Client: The target is an inhibitor of vertebrate lysozyme family protein from an unclassified Roseateles, possibly a single domain. The site mixes greasy helical side chains with glutamates and lysines, so how can a nanobody cover one kind without stranding the other?

The target sequence is: MNLKNCLLRALFVLACSTSLSAHADYAWDLLKRPEFKSAYLKVLGPKASQSWIAKLLGPSEQATRTTIGGEEYIFANSCKPHACDTDNLAIAFGLVSKQVFVLLHEDSGTNVLFGAPPVAVKAEIEAYYLKSFVAR

The starting nanobody is: QVQLQESGGGLVQAGGSLRLSCAGSGRIFSTMSMAWFRQAPGKEREFVSSISPEENGAVYRDSVKGRFTIARDNAANAVYLQMNSLKPEDTAVYYCAAYNLELPLVYWGQGTQVTVSS

Predicted structure:
Amino acid sequence: MNLKNCLLRALFVLACSTSLSAHADYAWDLLKRPEFKSAYLKVLGPKASQSWIAKLLGPSEQATRTTIGGEEYIFANSCKPHACDTDNLAIAFGLVSKQVFVLLHEDSGTNVLFGAPPVAVKAEIEAYYLKSFVAR
Amino acid sequence: QVQLQESGGGLVQAGGSLRLSCAGSGRIFSTMSMAWFRQAPGKEREFVSSISPEENGAVYRDSVKGRFTIARDNAANAVYLQMNSLKPEDTAVYYCAAYNLELPLVYWGQGTQVTVSS
């Protein structure tokens, strides 16, 4: 956004926050949706004990939308502040099914795919992850 | 362990077709996903297409959907990119990649030049 998001005094500050939430353009914006937050924390289980994973406040590119099997998905990425090349993740969120899938990479070695996505969704989240963190 | 070599690039007029091939060495090829990326001068490398070892796992960048087709031949240890209705904006170096993100492995080829003239 431009200065429009912040032109109004106190109410505009709240509207700016609401406008940013209404855009749903970054990983942290997804957490403002109760159905996403519930499913996200559930599929991550113990991994959600890490703040950068639970809060998604690290660097994030603008989310994208992709239709898979007739259902619209939101794809978003995030990474650990100051460690984006070694600790990062990609998220797929189905707007109809309300299912969440996560591909998590940690410096400790292995990538883990959470939520047991169907083949087509797995392929899309992998392509999204490659674009986000491997092929810059 | 895995080595990839692209071929089939060249100069073609707009509206033409090319078929890129990526030959892999190593015996784990059939268990890996394969992808094509491209990079035009002064631009970031961008995803073009991928294909999983499972059925129904082909993914395409929106701008190439319907024009490009990815296919794999596990017996030949190869992946192909059929590129139809080529446009000048498809001009780039095309890279083959093999990956298994559950084992943080990404292997890259050296690239093949595709030039589409108007």
């Amino acid at each position: 956004m431009n200065l429009k998001n912040c032109l109004l005094r106190a109410l505009f500050v709240l509207a700016c926050s609401t406008s940013l939430s209404a855009h749903a353009d970054y990983a942290w914006d997804l957490l403002k949706r109760p159905e996403f937050k519930s499913a996200y924390l559930k599929v991550l289980g113990p991994k959600a004990s890490q703040s950068w994973i639970a809060k998604l406040l690290g660097p994030s590119e603008q989310a994208t939308r992709t239709t898979i099997g007739g259902e619209e998905y939101i794809f978003a990425n995030s990474c650990k502040p100051h460690a984006c090349d070694t600790d990062n993740l990609a998220i797929a969120f189905g707007l109809v099914s309300k299912q969440v899938f996560v591909l998590l990479h940690e410096d400790s070695g292995t990538n883990v795919l959470f939520g047991a996505p169907p083949v087509a969704v797995k392929a899309e989240i992998e392509a999204y992850y490659l674009k986000s963190f491997v092929a810059r | 362990q895995v080595q990839l070599q692209e071929s089939g690039g060249g100069l073609v007029q707009a509206g033409g077709s090319l078929r890129l091939s990526c030959a892999g060495s190593g015996r784990i090829f059939s268990t890996m996903s394969m992808a094509w990326f491209r990079q035009a001068p002064g631009k970031e490398r961008e995803f073009v297409s991928s294909i999983s070892p499972e059925e129904n796992g082909a993914v395409y960048r929106d701008s190439v959907k319907g024009r490009f087709t990815i296919a794999r031949d596990n017996a030949a240890n190869a992946v192909y990119l059929q590129m139809n209705s080529l446009k000048p904006e498809d001009t780039a170096v095309y890279y083959c990649a093999a990956y298994n993100l559950e084992l943080p492995l990404v292997y890259w080829g050296q690239g093949t030049q595709v030039t589409v003239s108007s």

Consultant: All structures and binding effects here are a model's predictions, presumably reasonable but never measured. Numbering is sequential along each chain, without an antibody scheme.

At the start, the binder's CDR3 puts L101 against target L103, E126, Y129 and L130, with a backbone hydrogen bond to N111. Its CDR2 lies along target residues 119 to 127, where binder E54 forms a salt bridge with K122. Framework F37 and F47 reach target L130 and A127, respectively.

Client: Would binding suffer with S33A/S52D?

Consultant: Yes, predicted binding falls sharply. The serines, in CDR1 and CDR2, only graze target E126 and V119, and the mutant has no reliable pose. An aspartate near that greasy valine may be costly, but the substitutions cannot be separated.

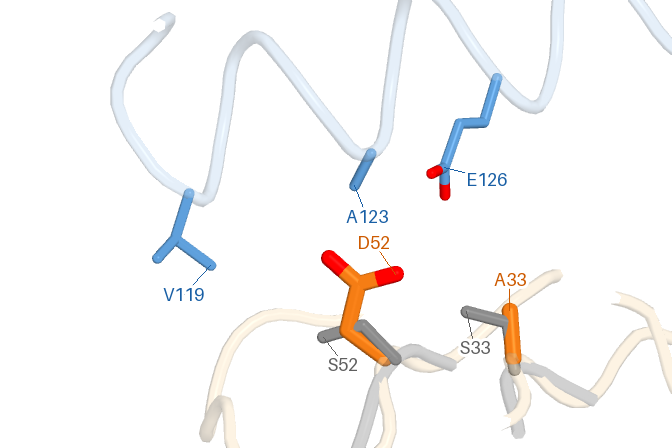
S52D and S33A on the earlier pose near target V119, A123 and E126, with old side chains gray, new ones orange and target residues blue. The close-ups each come from a single predicted structure, whose polar contacts are dashed; the discussion ignores those that don't recur across predictions.

Client: Is Y99I/L101Q/V106I, all in CDR3, worth pursuing?

Consultant: No, it is predicted to bind far worse. The pose shifts, I99 keeps target L130 but loses E126, and Q101 merely brushes N111 and E126. A polar amide probably cannot replace leucine among hydrophobic neighbours.

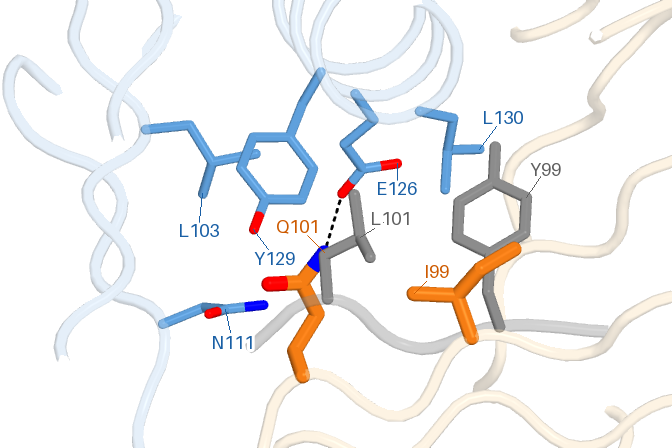
L101Q and Y99I with target L103, N111, E126, Y129 and L130.

Client: Does E55M/V59P bind more tightly than the best design so far?

Consultant: No, modelled binding is much weaker, with no settled pose. E55 hardly reaches target V119, whereas V59 rests on A123, E124 and A127. Proline may distort that stretch of CDR2.

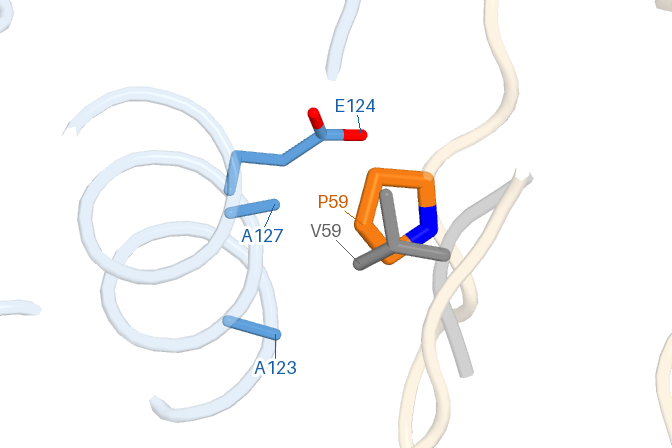
V59P with target A123, E124 and A127.

Client: What is your verdict on V59K/Y99M/P104Q?

Consultant: Strongly unfavourable in the prediction, and no convincing complex emerges. The old residues meet the target's A123 to A127 stretch, L130 and T110, respectively. Long, flexible replacements may fit these surfaces poorly.

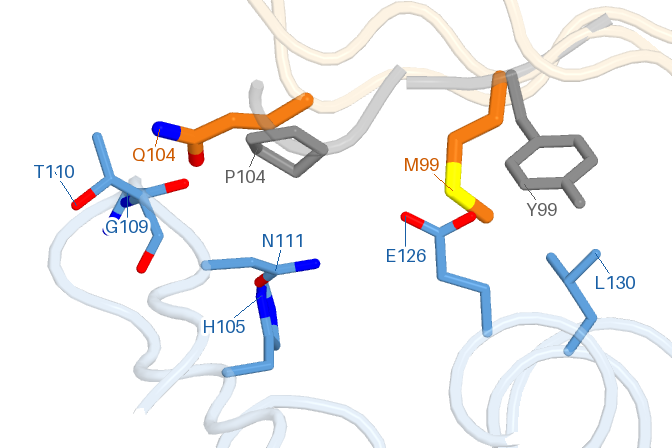
P104Q and Y99M on the earlier pose, with target T110, E126, L130 and nearby residues.

Client: Would E102L/V106I hurt binding?

Consultant: No, predicted binding improves, making this the best design so far. In CDR3, E102 only skims target T110, N111, L113 and K122, while L102 settles against N111. I106 loosens its contact with V134, but binder F47 gains L130 and P104 gains N111. Shedding a poorly paired charge plausibly helps, though neither substitution is isolated.

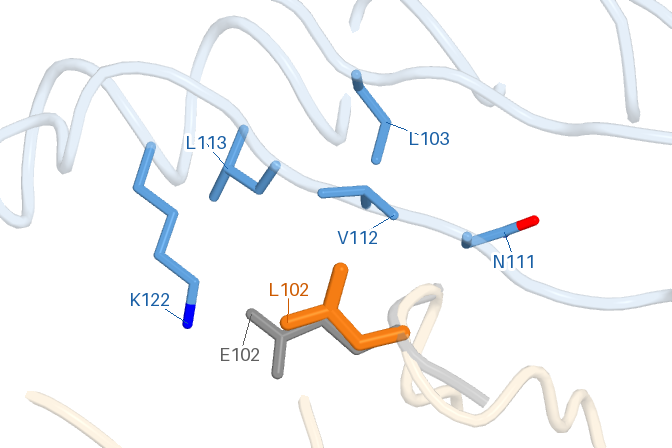
E102L with target L103, N111, V112, L113 and K122.

Client: Is adding M32L/G57V/A58E worthwhile?

Consultant: Yes, it is expected to bind better, and all three carry forward. CDR2's G57 scarcely meets target A123; valine covers A120 and A123, and binder E55 now leans on V119. Small alanines presumably leave room for that bulk. Positions 32 and 58 make no lasting contact before or after.

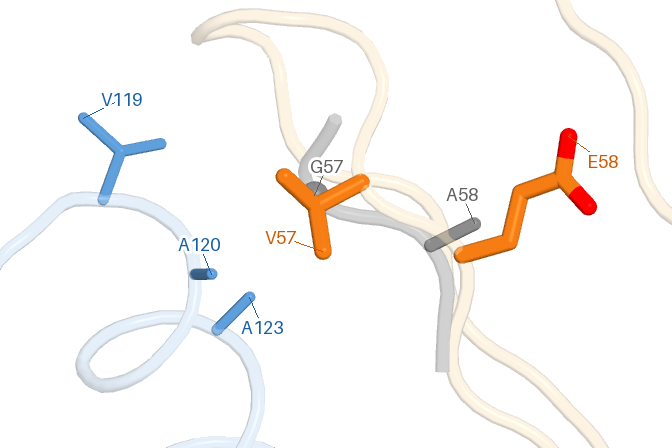
G57V and A58E with target V119, A120 and A123.

Client: Does E55V/L101N/L103D bind more tightly?

Consultant: No, computed binding is far weaker, without a dependable pose. Binder L103 only grazes target T110, so the likelier cost is putting polar asparagine where L101 meets Y129 and L130. Changing E55 beside target V119 may also contribute.

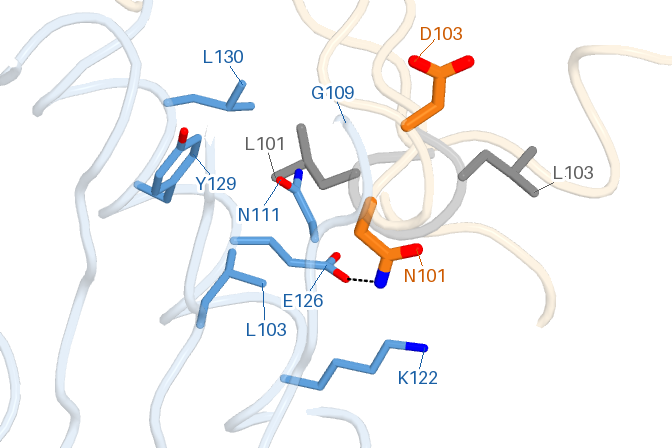
L101N and L103D with target N111, E126, Y129, L130 and nearby residues.

Client: How do you judge Y99L/L101R?

Consultant: Unfavourable; predicted binding drops steeply. L99 still reaches target L130, but R101 gives up the leucine's contacts and approaches K122, which should repel it. Binder F37 also loses L130.

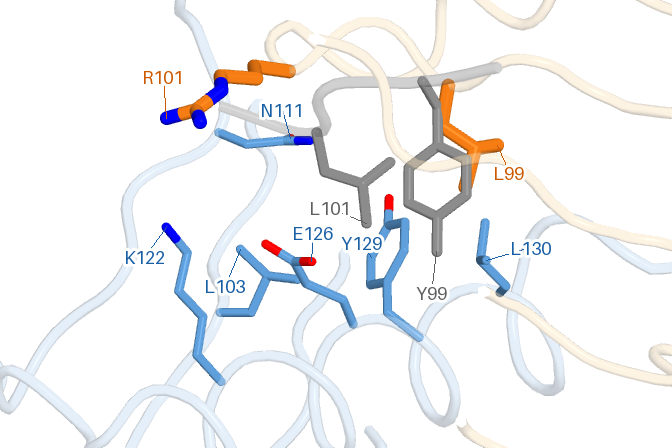
L101R and Y99L with target K122, E126, Y129, L130 and nearby residues.

Client: Would binding suffer with S30R/T31E/P53V?

Consultant: No, the model favours it, and it becomes the best design so far. None of these CDR1 and CDR2 positions holds the target before or after. Elsewhere, binder L101 regains target L103 and framework W108 reaches V134. The effect may be indirect; the contacts do not explain how.

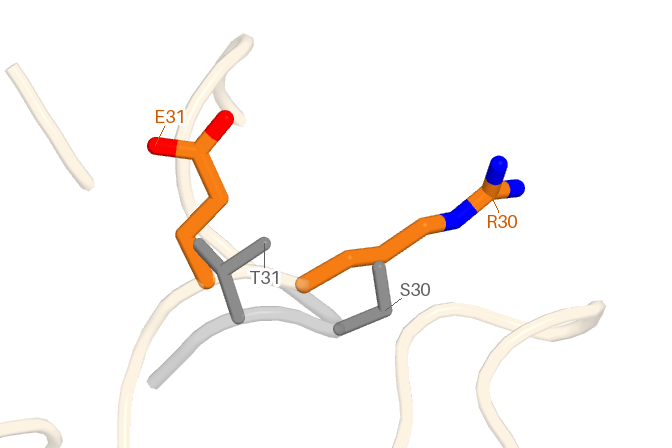
S30R and T31E, with no target residue close enough to draw.

Client: Is S33K/Y99W/L102D worth pursuing?

Consultant: No, predicted binding is much worse. K33 forms a salt bridge with target E126, and W99 spreads over E126, Y129 and L130. However, D102 abandons target L113, which the leucine now contacts, and binder F47, V57 and L101 each lose some contact. The larger residues may displace their neighbours.

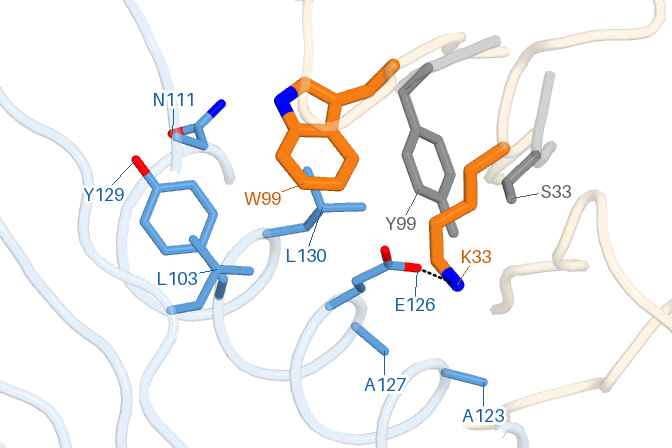
Y99W and S33K with target E126, Y129, L130 and nearby residues.

Client: Does S33Y/L103S bind more tightly?

Consultant: No, it is modelled as far weaker. Y33 hydrogen-bonds to target E126, but binder L101 loses target L103 and Y129, and V57 loses A120. Binder position 103 has no stable contact either way. Engaging E126 from position 33 may unsettle better interactions.

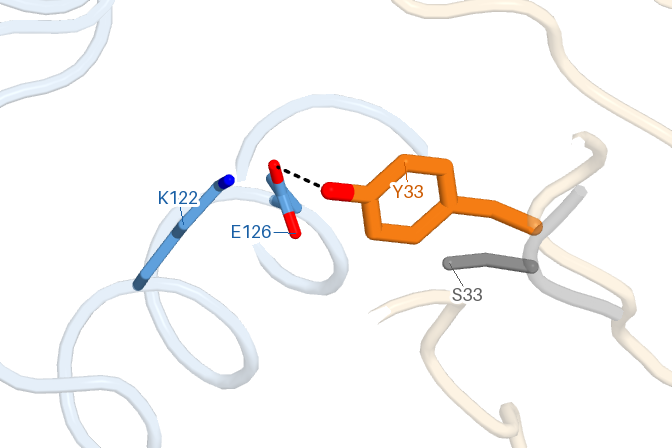
S33Y with target K122 and E126.

Client: Your verdict on V57Y/Y99F/L101E?

Consultant: Very unfavourable, as computed, with no trustworthy pose. Glutamate would put a charge in L101's greasy pocket, next to target E126, and tyrosine may be too large over A120 and A123.

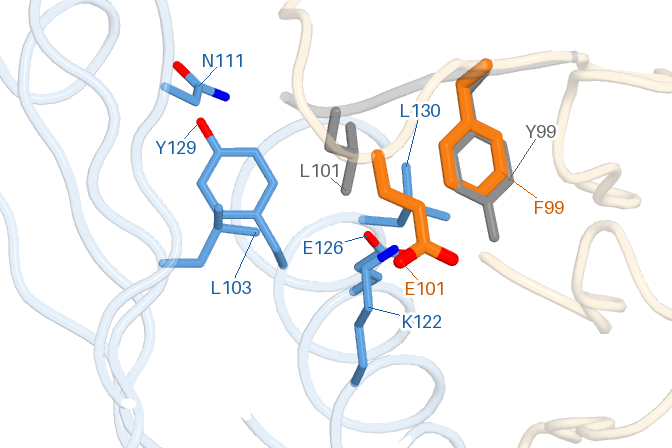
L101E and Y99F on the earlier pose, with target E126, Y129, L130 and nearby residues.

Client: Would S52K/L101Q/L102N weaken binding?

Consultant: Yes, greatly in the prediction, and the complex is uncertain. The leucines covering target L103, L113, Y129 and L130 become polar amides, probably a poor match. A long lysine also replaces a serine that just brushes target A123.

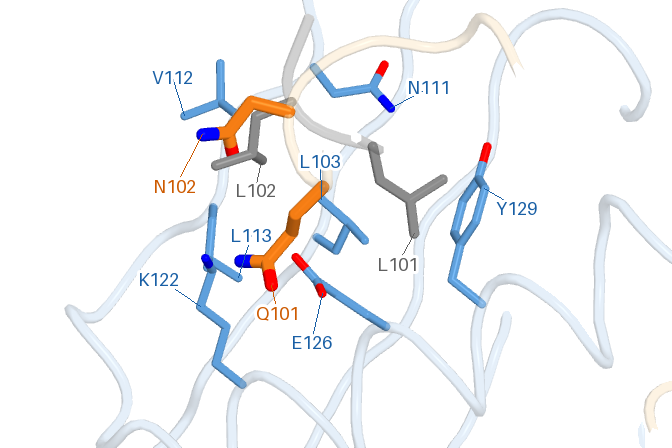
L101Q and L102N on the earlier pose, with target L103, L113, Y129 and nearby residues.

Client: Is S33T/Y99N/L103F worth following up?

Consultant: No, it is predicted to bind worse. T33 hydrogen-bonds to target E126, N99 keeps L130, F103 reaches T110, and binder L102 gains a backbone hydrogen bond with N111. Yet L101 slips off target Y129 and L130, which may outweigh those gains.

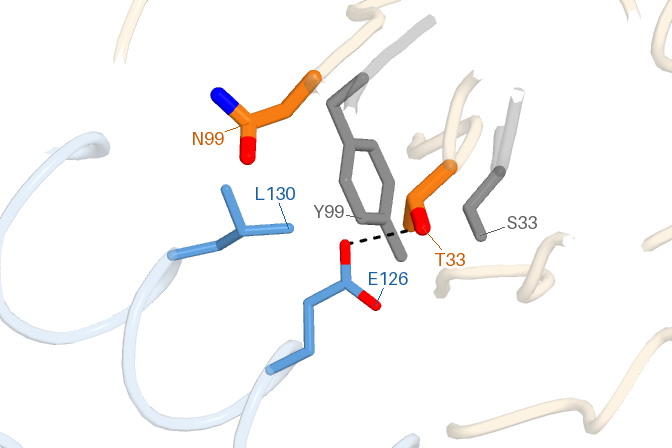
Y99N and S33T with target E126 and L130.

Client: Does M34V/V57A/Y99F bind more tightly?

Consultant: No, predicted binding is essentially unchanged, so it is not kept. Position 34 stays out of contact, A57 only skims target V119 and A123, and F99 adds E126 to L130. Binder F47 loses L130, and E54 nears the like-charged E126. Gains and losses may cancel, but tyrosine's hydroxyl looks dispensable.

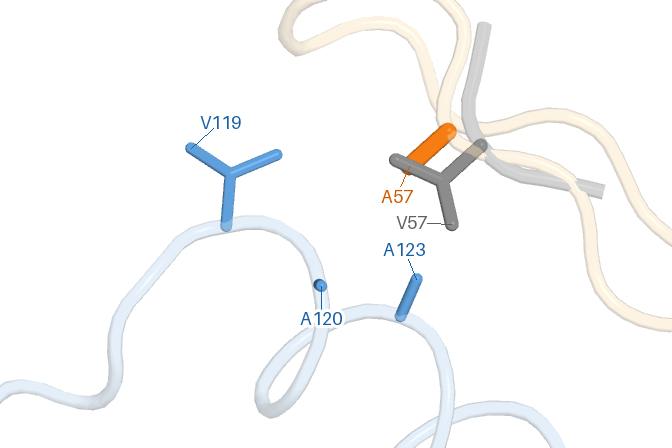
V57A with target V119, A120 and A123.

Client: What about S50N/Y99L/L102F?

Consultant: Unfavourable; expected binding goes down. N50, in CDR2, grazes target L130 as well as A127, and L99 retains L130. F102 extends beyond target L113 to L103, N111 and E126, while binder L101 loses target L103 and P104 loses N111. The ring may be taking its neighbours' space.

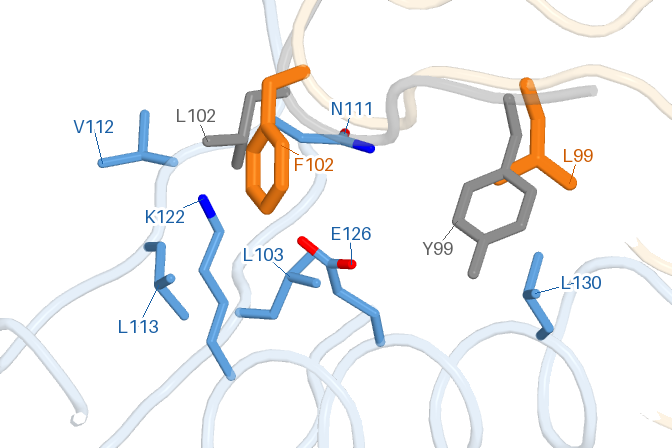
L102F and Y99L with target L103, N111, L113, L130 and nearby residues.

Client: Would binding suffer with S50R/Y99W?

Consultant: Yes, predicted binding drops heavily, with no credible pose. S50 just reaches target A127 and Y99 rests on L130, so enlarging both may crowd the helix.

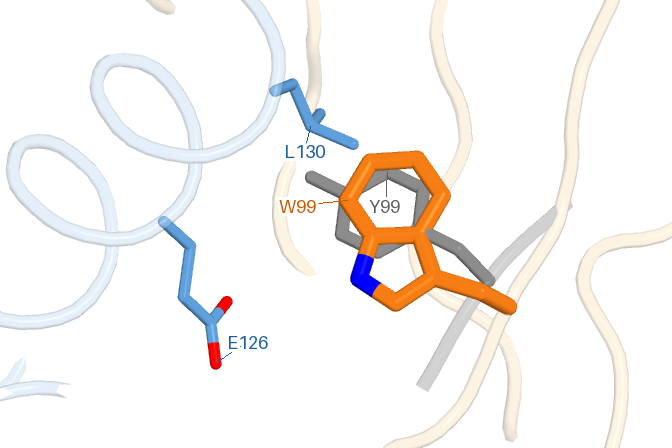
Y99W on the earlier pose, with target E126 and L130.

Client: Which design is best overall?

Consultant: The one combining E102L/V106I, M32L/G57V/A58E and S30R/T31E/P53V. It is predicted to bind far better than the start, with a confidently modelled interface.

Its sequence is: QVQLQESGGGLVQAGGSLRLSCAGSGRIFRELSMAWFRQAPGKEREFVSSISVEENVEVYRDSVKGRFTIARDNAANAVYLQMNSLKPEDTAVYYCAAYNLLLPLIYWGQGTQVTVSS

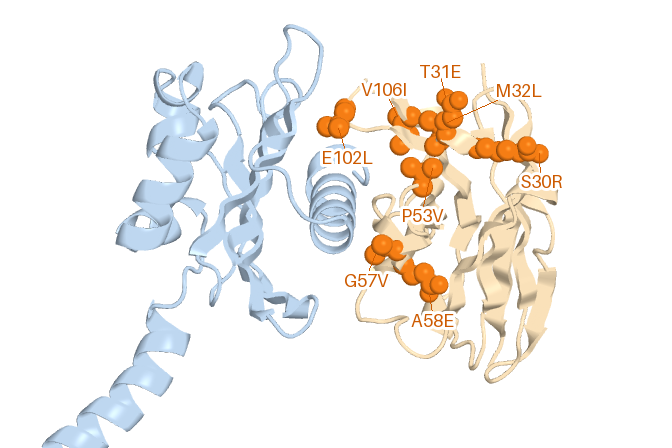
The final complex, with the target pale blue, the binder pale orange and side chains that differ from the start as orange spheres.

Client: What does this target want from a binder?

Consultant: The predictions favour moderately sized hydrophobic side chains, though every mutant combines substitutions, so individual credit is inferred. Binder L101 looks central, against target L103, Y129 and L130, with its backbone bonded to N111. Leucine at 102 suits target L113, and tyrosine or phenylalanine at 99 suits L130. Valines at 57 and 59 cover the helix's alanines, binder E54 pairs with K122, and framework F37, F47 and W108 cover the region from A127 to A135.

The predictions argue against polar or charged side chains at binder 101 and 102, and for keeping the small serines at 33, 50 and 52. Reaching from position 33 for target E126 never brings a predicted gain, perhaps because it disturbs the contacts around binder L101.